Designing an antibody Fv against an acyl carrier protein from Mumia

How does an antibody take hold of a small, acidic protein whose surface mixes charged groups with short hydrocarbon side chains? Covering hydrocarbon pays, but covering a charge costs energy unless a partner replaces the water it loses. That is the problem posed by our target, an acyl carrier protein from Mumia, or possibly one domain of it.

Here is the target: MQTPPPSVVDEIASIVDQIIPTRDDGALNPSSSFVDDLRMERPALGELALAIEERFGVRVPEEALAGTVGDVVALVERELASG

And here is the starting Fv: VH: EVQLQESGPSLVKPSQTLSLTCSVTGDSVTRLYRSWIRKFPGNKLEYMGYIDRDGDTYYHPSLKSRISITRDTSKNQYYLQLNSVTTEDTATYYCASMTGYVWGAGTTVTVSS VL: DIVLTQSPATLSVTPGDSVSLSCRASQSVDWKLHWYQQKSHESPRLLIKYASLSISGIPSRFSGSGSGTDFTLSINSVETEDFGMYFCQQEDNWPYTFGGGTKLEIK

Here is the predicted structure of the unmutated complex.
Amino acid sequence: MQTPPPSVVDEIASIVDQIIPTRDDGALNPSSSFVDDLRMERPALGELALAIEERFGVRVPEEALAGTVGDVVALVERELASG
Amino acid sequence: EVQLQESGPSLVKPSQTLSLTCSVTGDSVTRLYRSWIRKFPGNKLEYMGYIDRDGDTYYHPSLKSRISITRDTSKNQYYLQLNSVTTEDTATYYCASMTGYVWGAGTTVTVSS
Amino acid sequence: DIVLTQSPATLSVTPGDSVSLSCRASQSVDWKLHWYQQKSHESPRLLIKYASLSISGIPSRFSGSGSGTDFTLSINSVETEDFGMYFCQQEDNWPYTFGGGTKLEIK
Repeated sequence: MQTPPPSVVDEIASIVDQIIPTRDDGALNPSSSFVDDLRMERPALGELALAIEERFGVRVPEEALAGTVGDVVALVERELASG
Repeated sequence: EVQLQESGPSLVKPSQTLSLTCSVTGDSVTRLYRSWIRKFPGNKLEYMGYIDRDGDTYYHPSLKSRISITRDTSKNQYYLQLNSVTTEDTATYYCASMTGYVWGAGTTVTVSS
Repeated sequence: DIVLTQSPATLSVTPGDSVSLSCRASQSVDWKLHWYQQKSHESPRLLIKYASLSISGIPSRFSGSGSGTDFTLSINSVETEDFGMYFCQQEDNWPYTFGGGTKLEIK
């Protein structure tokens, strides 16, 4: 049976889980702040940006990581759609 | 910016194969996921399937036996083939990015004798 | 397949009114629910992704809310350019499906 690939938000959530595996249960909310809610510090944000670039081919500027999961998802999806 | 344009016949006879082309400008076809979506008379939308960056395809189960989505990277084009059409396949056909940000203008296909 | 039921089927309003359009899923789709607008003779346009995520270039009067099975698209102070069809779409379970649409028309 053919299974579709995960969405961008699911893949980003998976990357976050790999970087901070002790975070609370539950689905990653698009409104979650990487810094304030997920408590990610600069080294972890750097890992996140690199993993996103490796998986999607999209460069994530540091200012986007100061925002929410939704901000980064929107950036990635727009880049994949517009090139 | 990315632009998508559908092309192909506007009239197809029952039992024939419907073949449509999606031409992509402003981006490489291998970078973007491409979907085929159709809108039936009466405003019902159906997500027919898509092809991902690796070239793998995902088809609506009801169409799996007669649909094919392919691409040609040298021409920046995606293709839809739908075999053995009936009048129930009459619809406006769209190509779109899988993320939903970019849609083609749509092409109306009528299946009639 | 996940069935998305949109209500009302038609919504007649005067420009300036604020409105809410409903989309109900037959099973939870978490927040993987998207909203599209389609005006006469145009292609669909993405308005809201992931239930509530704003899209660059879309007027701020459009907003989305909800999760699980019940979702709402809100249009604050409808403008004449907003009349047309509105569809929800789920991306939680394959095959991806659309709602039947709500027609927003001038009273």

Every structure and every verdict on binding here comes from computation, not experiment. HC and LC mark the binder's heavy and light chains, each numbered sequentially rather than by an antibody convention, and residues without those marks belong to the target. A script chooses the substitutions, always building on the best design so far. The starting design has no reliable predicted placement on the target.

Step 1. We begin with HC R53P + LC Y50R, in the second binding loop of each chain, where neither old residue has contacts we can trust. The pair renders the binder less sticky toward the target in the prediction. The variant also fails to settle anywhere, so there are no contacts to explain the decline, and we keep the starting design.

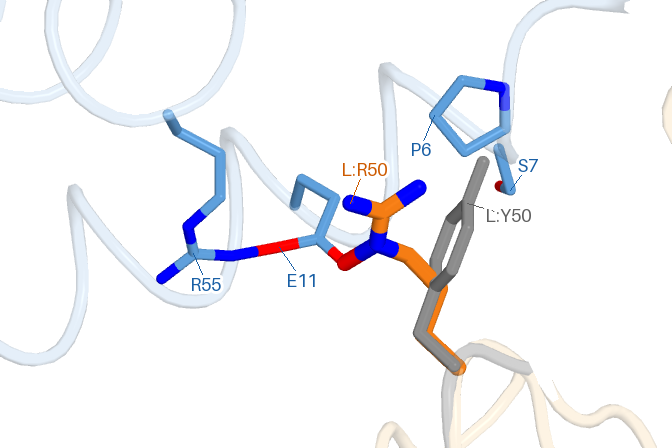
LC Y50R near the target's Pro6, Ser7, Glu11 and Arg55, with the old binder laid onto the new pose, the old side chain gray, the new one orange and target residues blue. The close-ups each come from a single predicted structure, whose polar contacts are dashed; only those that persist from model to model count as bonds in the text.

Step 2. Next comes HC Y58D + LC Y50F, replacing two tyrosines with no established partners. Against the target, this form is predicted to perform worse than the starting design. One substitution trades a ring for a charge and the other removes a hydroxyl, but with the placement still uncertain we cannot say which matters. Neither is kept.

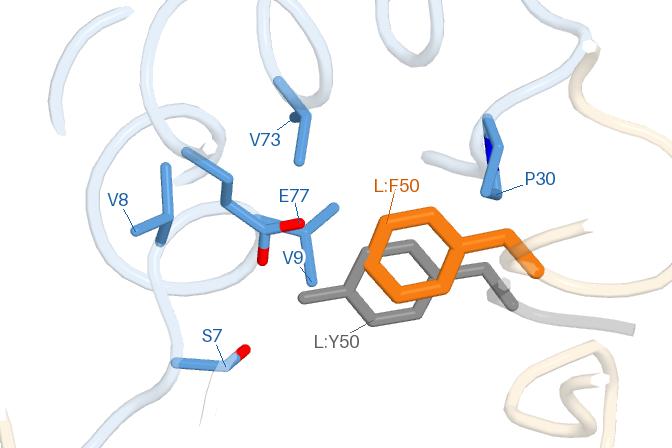
LC Y50F with the target's Ser7, Val8, Val9, Pro30, Val73 and Glu77.

Step 3. HC Y50D + LC Y96W changes two more tyrosines, in CDR-H2 and CDR-L3, again without known contacts. Carrying these, the binder forms a far stronger predicted interaction than the starting design. Now we have a credible complex. LC Trp96 rests against Pro4, while HC Asp50 makes no consistent contact. A broad indole suits the flat face of a proline, and shrinking HC Tyr50 may make room, though the two effects cannot be separated. This becomes the best design so far.

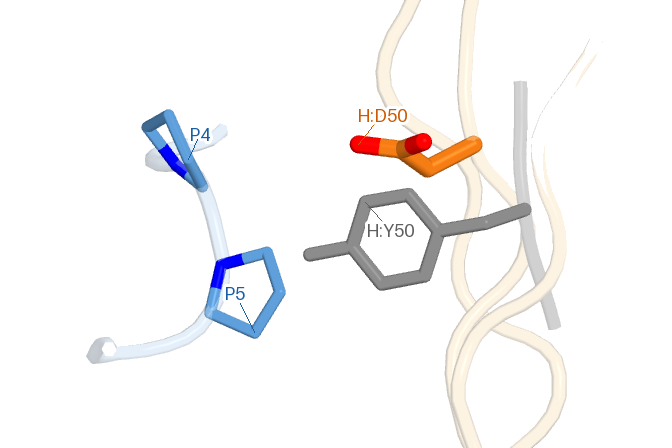
HC Y50D with the target's Pro4 and Pro5.

Step 4. Consider HC D52N + HC Y101G. HC Asp52 only grazes Pro5, whereas HC Tyr101, in CDR-H3, hydrogen bonds to Glu77 and lies against Glu77 and Ala81. When we try the pair, modelled binding drops sharply. The binder no longer has a dependable placement. Glycine leaves nothing to cover that stretch of helix, which is the likelier cause, although the lost charge at HC 52 may contribute. We discard both.

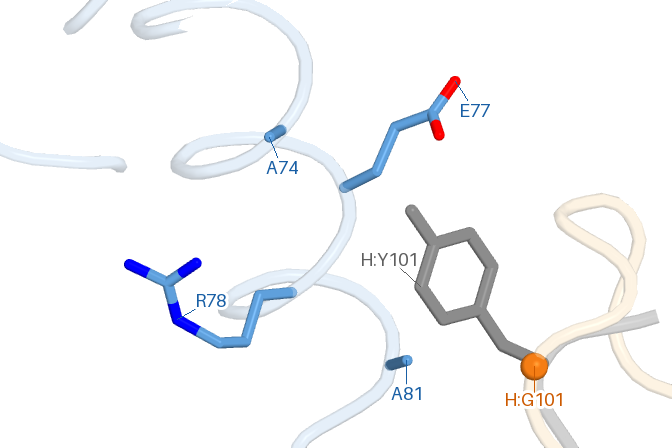
HC Y101G with the target's Ala74, Glu77, Arg78 and Ala81.

Step 5. HC Y101L + LC W94L changes that same tyrosine on Glu77 and Ala81, along with a tryptophan that touches Pro4. The model says this strengthens the interface. HC Leu101 gives up the hydrogen bond but covers Glu77, Leu80 and Ala81, and LC Leu94 still meets Pro4. Nearby, HC Val102 reaches Ala81, HC Asp50 meets Pro5 and the HC Tyr59 backbone bonds to Gln2, while HC Tyr58 leaves Thr3, Pro4 and Pro5. Smaller hydrophobic side chains may let both ends of the interface seat better. We carry both leucines forward.

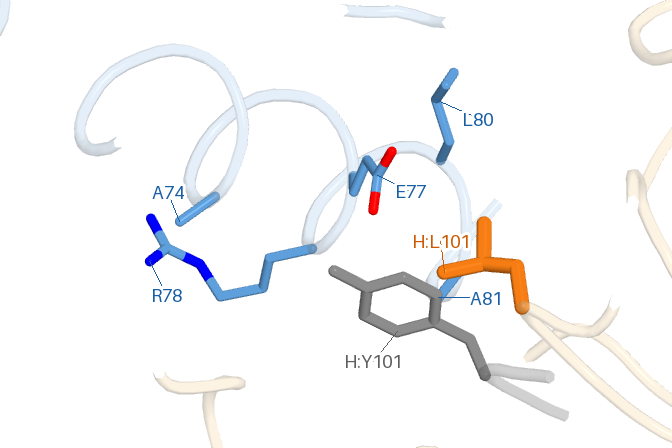
HC Y101L with the target's Ala74, Glu77, Arg78, Leu80 and Ala81.

Step 6. HC L101D + LC L94W replaces the leucine on Glu77, Leu80 and Ala81 and the leucine on Pro4. The binder is predicted to become much less sticky, and its placement turns unreliable. Tryptophan at LC 94 allowed a complex in step 3, so suspicion falls mainly on the aspartate, which would bring a negative charge to Glu77 and a hydrophobic patch. The leucines stay.

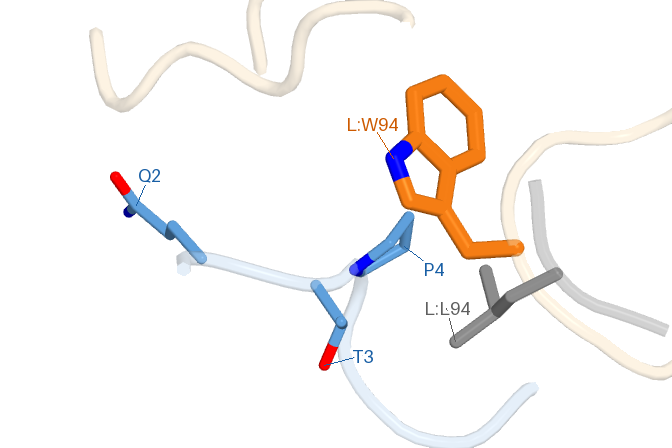
LC L94W with the target's Gln2, Thr3 and Pro4.

Step 7. Now take HC Y58Q + HC Y59W. Both tyrosines meet Gln2, the first by packing and the second through a backbone hydrogen bond. This form performs worse in the prediction than the best design so far. The binder adopts a different pose, with HC Gln58 against Arg42 and HC Trp59 lacking a regular partner. Perhaps the original pair helps to locate the target's N-terminal segment, and we retain it.

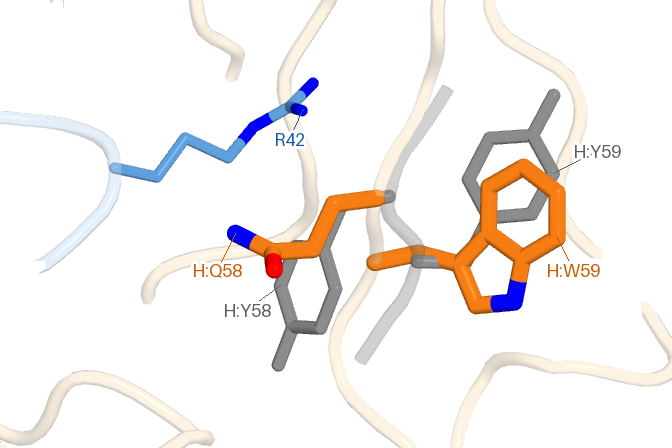
HC Y58Q + HC Y59W with the target's Arg42, the old binder laid onto the new pose.

Step 8. In HC R31E + HC Y59F, the old arginine touches Leu80 and hydrogen bonds to its backbone, and the tyrosine has its backbone bond to Gln2. With these substitutions, the computed interaction roughly matches that of the best design so far. HC Phe59 preserves the bond, which needs no hydroxyl. HC Glu31 loses hold of the target, and contacts from HC Val2 to Ser82 and LC Tyr50 to Val73 disappear. New backbone bonds from HC Glu1 to Ser82 and HC Val2 to Ala81 may compensate. The variant is not adopted.

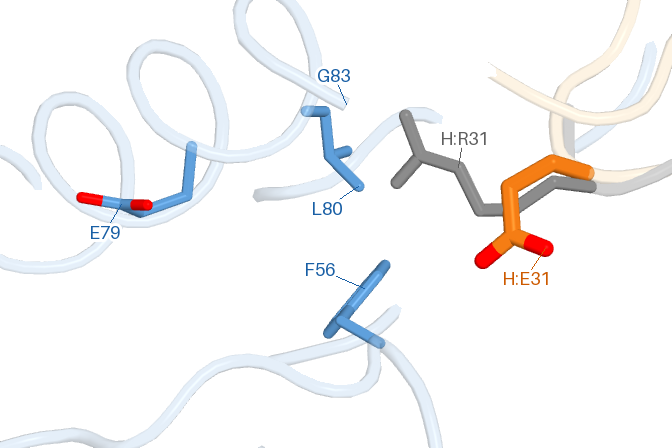
HC R31E with the target's Phe56, Glu79, Leu80 and Gly83.

Step 9. HC Y58F + HC L101R alters the ring beside Gln2 and the leucine covering Glu77, Leu80 and Ala81. We try it, and predicted binding falls steeply, with no trustworthy complex remaining. You might expect arginine to pair with Glu77, but it would also put a charge against hydrocarbon, close to Arg78. That seems more disruptive than losing a hydroxyl at HC 58, though neither change is tested alone. We keep neither.

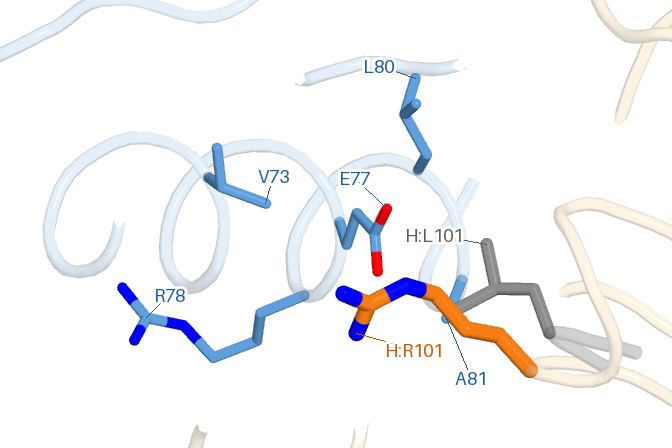
HC L101R with the target's Val73, Glu77, Arg78, Leu80 and Ala81, the variant laid onto the earlier design's pose.

Step 10. We turn to LC K49Q + LC Y50R. The framework lysine lies against Glu77 and forms a salt bridge with it, and the tyrosine covers Val9, Pro30 and Val73. According to the model, the pair greatly weakens the interface. No placement is convincing. Glutamine cannot supply the countercharge, and arginine is a poor match for those hydrophobic residues, so either could be responsible. Both are dropped.

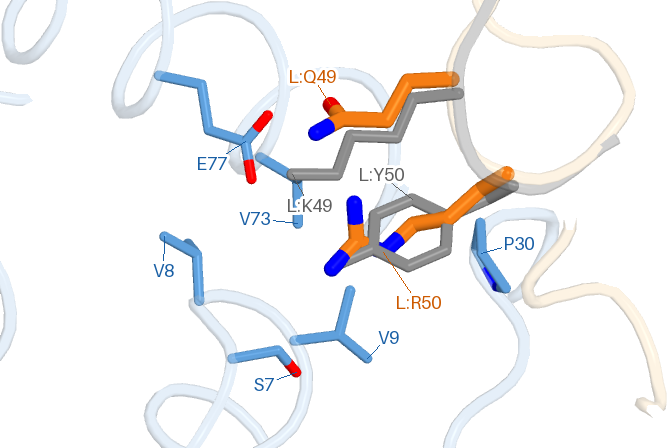
LC K49Q + LC Y50R with the target's Ser7, Val8, Val9, Pro30, Val73 and Glu77, the variant laid onto the earlier design's pose.

Step 11. HC L32F + LC W96P replaces a CDR-H1 leucine that touches Leu80 and the tryptophan resting on Pro4. These render the binder far less sticky in the calculation, leaving its position unresolved. Proline removes the broad ring and constrains the loop, while phenylalanine may crowd the space beside Leu80. We cannot divide the blame, and we keep the previous residues.

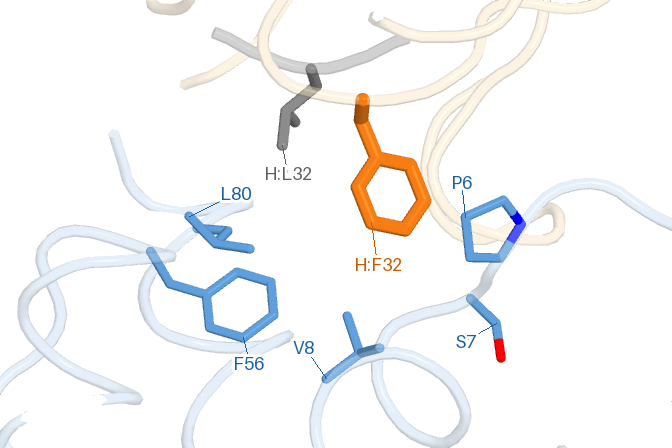
HC L32F with the target's Pro6, Ser7, Val8, Phe56 and Leu80.

Step 12. With HC R53S + HC Y59I, we change an arginine that just brushes Arg55 and the tyrosine whose backbone bonds to Gln2. The new form is expected to perform worse than the best design so far. HC Ile59 keeps the bond, HC Ser53 has no lasting contact, and HC Val2 slips off Ser82. These small differences do not really explain the result, and the pair is set aside.

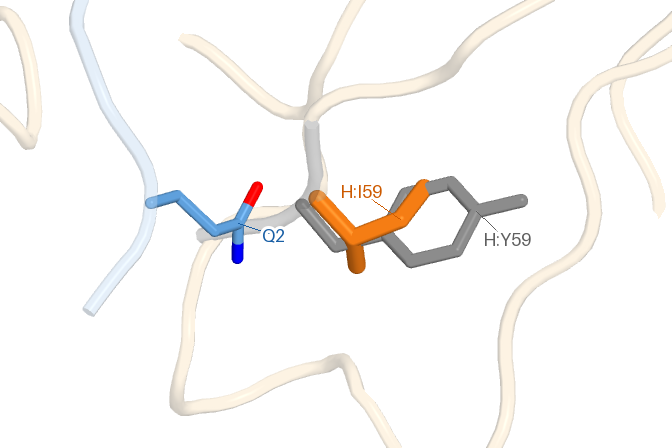
HC Y59I with the target's Gln2.

Step 13. HC L32P + LC K49R concerns the leucine on Leu80 and the lysine paired with Glu77. Carrying both, the binder makes a predicted interaction about as strong as before. HC Pro32 still touches Leu80, and LC Arg49 preserves the salt bridge, suggesting that either positive side chain will serve. HC Glu1 and HC Val2 gain backbone bonds to Ser82 and Ala81, and HC Asp27 reaches Gly83, without clear benefit. The best design so far is unchanged.

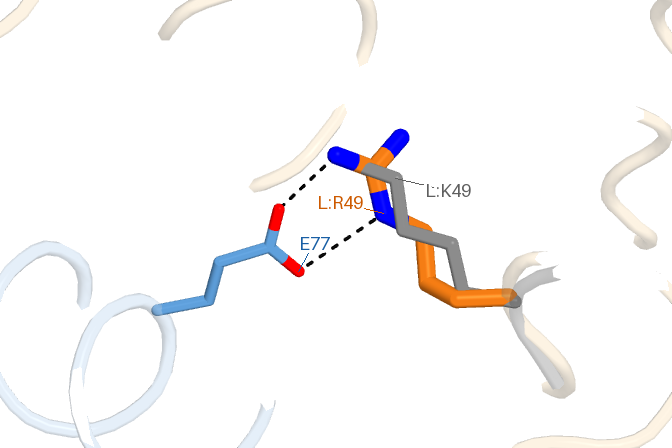
LC K49R with the target's Glu77.

Step 14. HC L32G + LC L94W changes the leucines that meet Leu80 and Pro4, respectively. On trying it, we see binding drop heavily in the model. LC Trp94 touches Pro4 and Pro5, HC Tyr33 bonds to Glu11, HC Arg53 reaches Phe56 and HC Tyr58 meets Pro5. But HC Gly32 and HC Leu101 both lose Leu80, HC Val102 loses Ala81 and HC Asp50 loses Pro5. The gains apparently cannot repay a loosened grip on the C-terminal helix, which either substitution might cause. Neither goes forward.

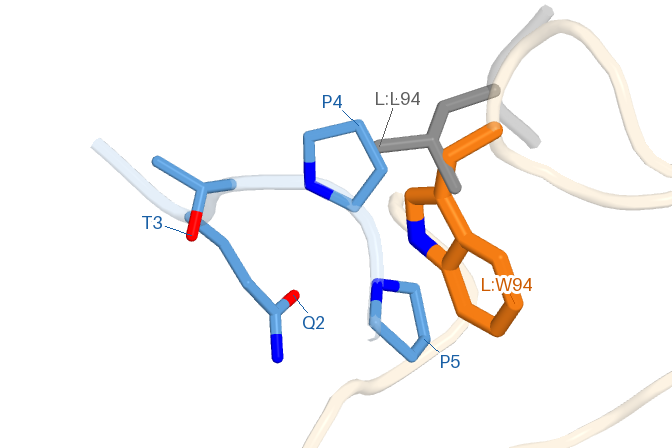
LC L94W with the target's Gln2, Thr3, Pro4 and Pro5.

Step 15. HC L32D + HC D50L exchanges residue types between the leucine on Leu80 and the aspartate on Pro5. The model finds the interface strengthened. Both new residues keep those partners. HC Val2 gains a backbone bond to Ala81, HC Arg31 bonds to the Gly57 backbone and HC Asp27 meets Gly83. Meanwhile HC Val2 leaves Ser82, HC Tyr33 leaves Pro5 and HC Tyr59 loses its bond to Gln2. Leucine plausibly suits a proline ring better than a carboxylate does, while the aspartate may simply be tolerated. We keep both.

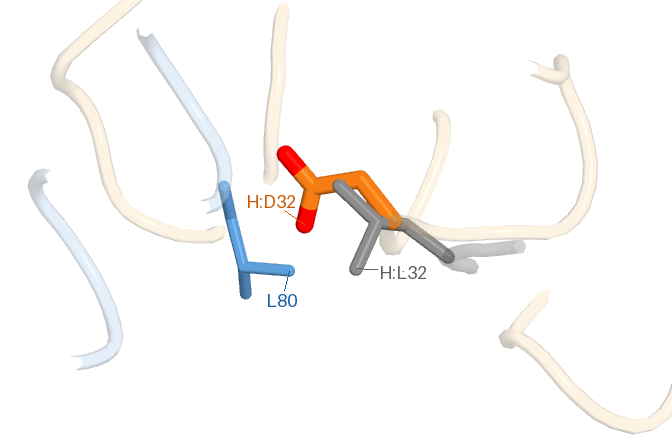
HC L32D with the target's Leu80.

That design is the best overall, with a confidently modelled interface and far better predicted binding than the start. It carries HC L32D + HC Y50L + HC Y101L and LC W94L + LC Y96W.

Its sequence is: VH: EVQLQESGPSLVKPSQTLSLTCSVTGDSVTRDYRSWIRKFPGNKLEYMGLIDRDGDTYYHPSLKSRISITRDTSKNQYYLQLNSVTTEDTATYYCASMTGLVWGAGTTVTVSS VL: DIVLTQSPATLSVTPGDSVSLSCRASQSVDWKLHWYQQKSHESPRLLIKYASLSISGIPSRFSGSGSGTDFTLSINSVETEDFGMYFCQQEDNLPWTFGGGTKLEIK

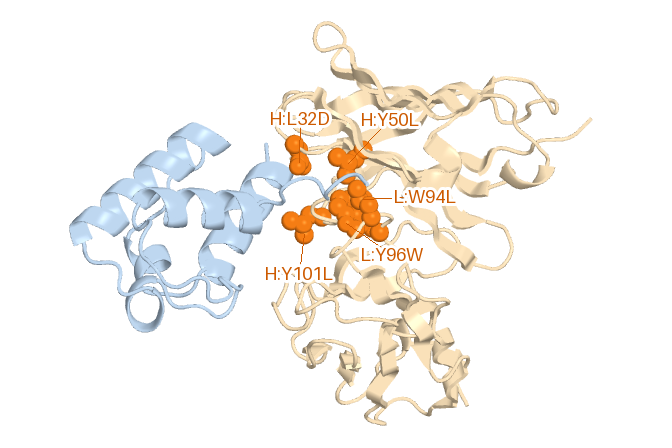
The whole final complex, with the target pale blue, the binder pale orange and side chains that differ from the start as orange spheres.

So what does this target want? Remembering that every substitution came paired, the predictions favor hydrophobic cover in two places. At Pro4 and Pro5, that means leucines at HC 50 and LC 94, tryptophan at LC 96 and tyrosine at HC 58. On the C-terminal helix, it means leucine at HC 101 against Glu77 and Ala81, with a small or medium side chain at HC 32 touching Leu80.

They also favor lysine or arginine at LC 49 for Glu77, and tyrosine at LC 50 over Val9 and Pro30. Around this core, the final model has HC Tyr33 bonding to Glu11 and HC Asp54 pairing with Arg55. The predictions argue against glycine or a charge at HC 101, and more tentatively against glycine or phenylalanine at HC 32, proline at LC 96, arginine at LC 50 and a return to tryptophan at LC 94.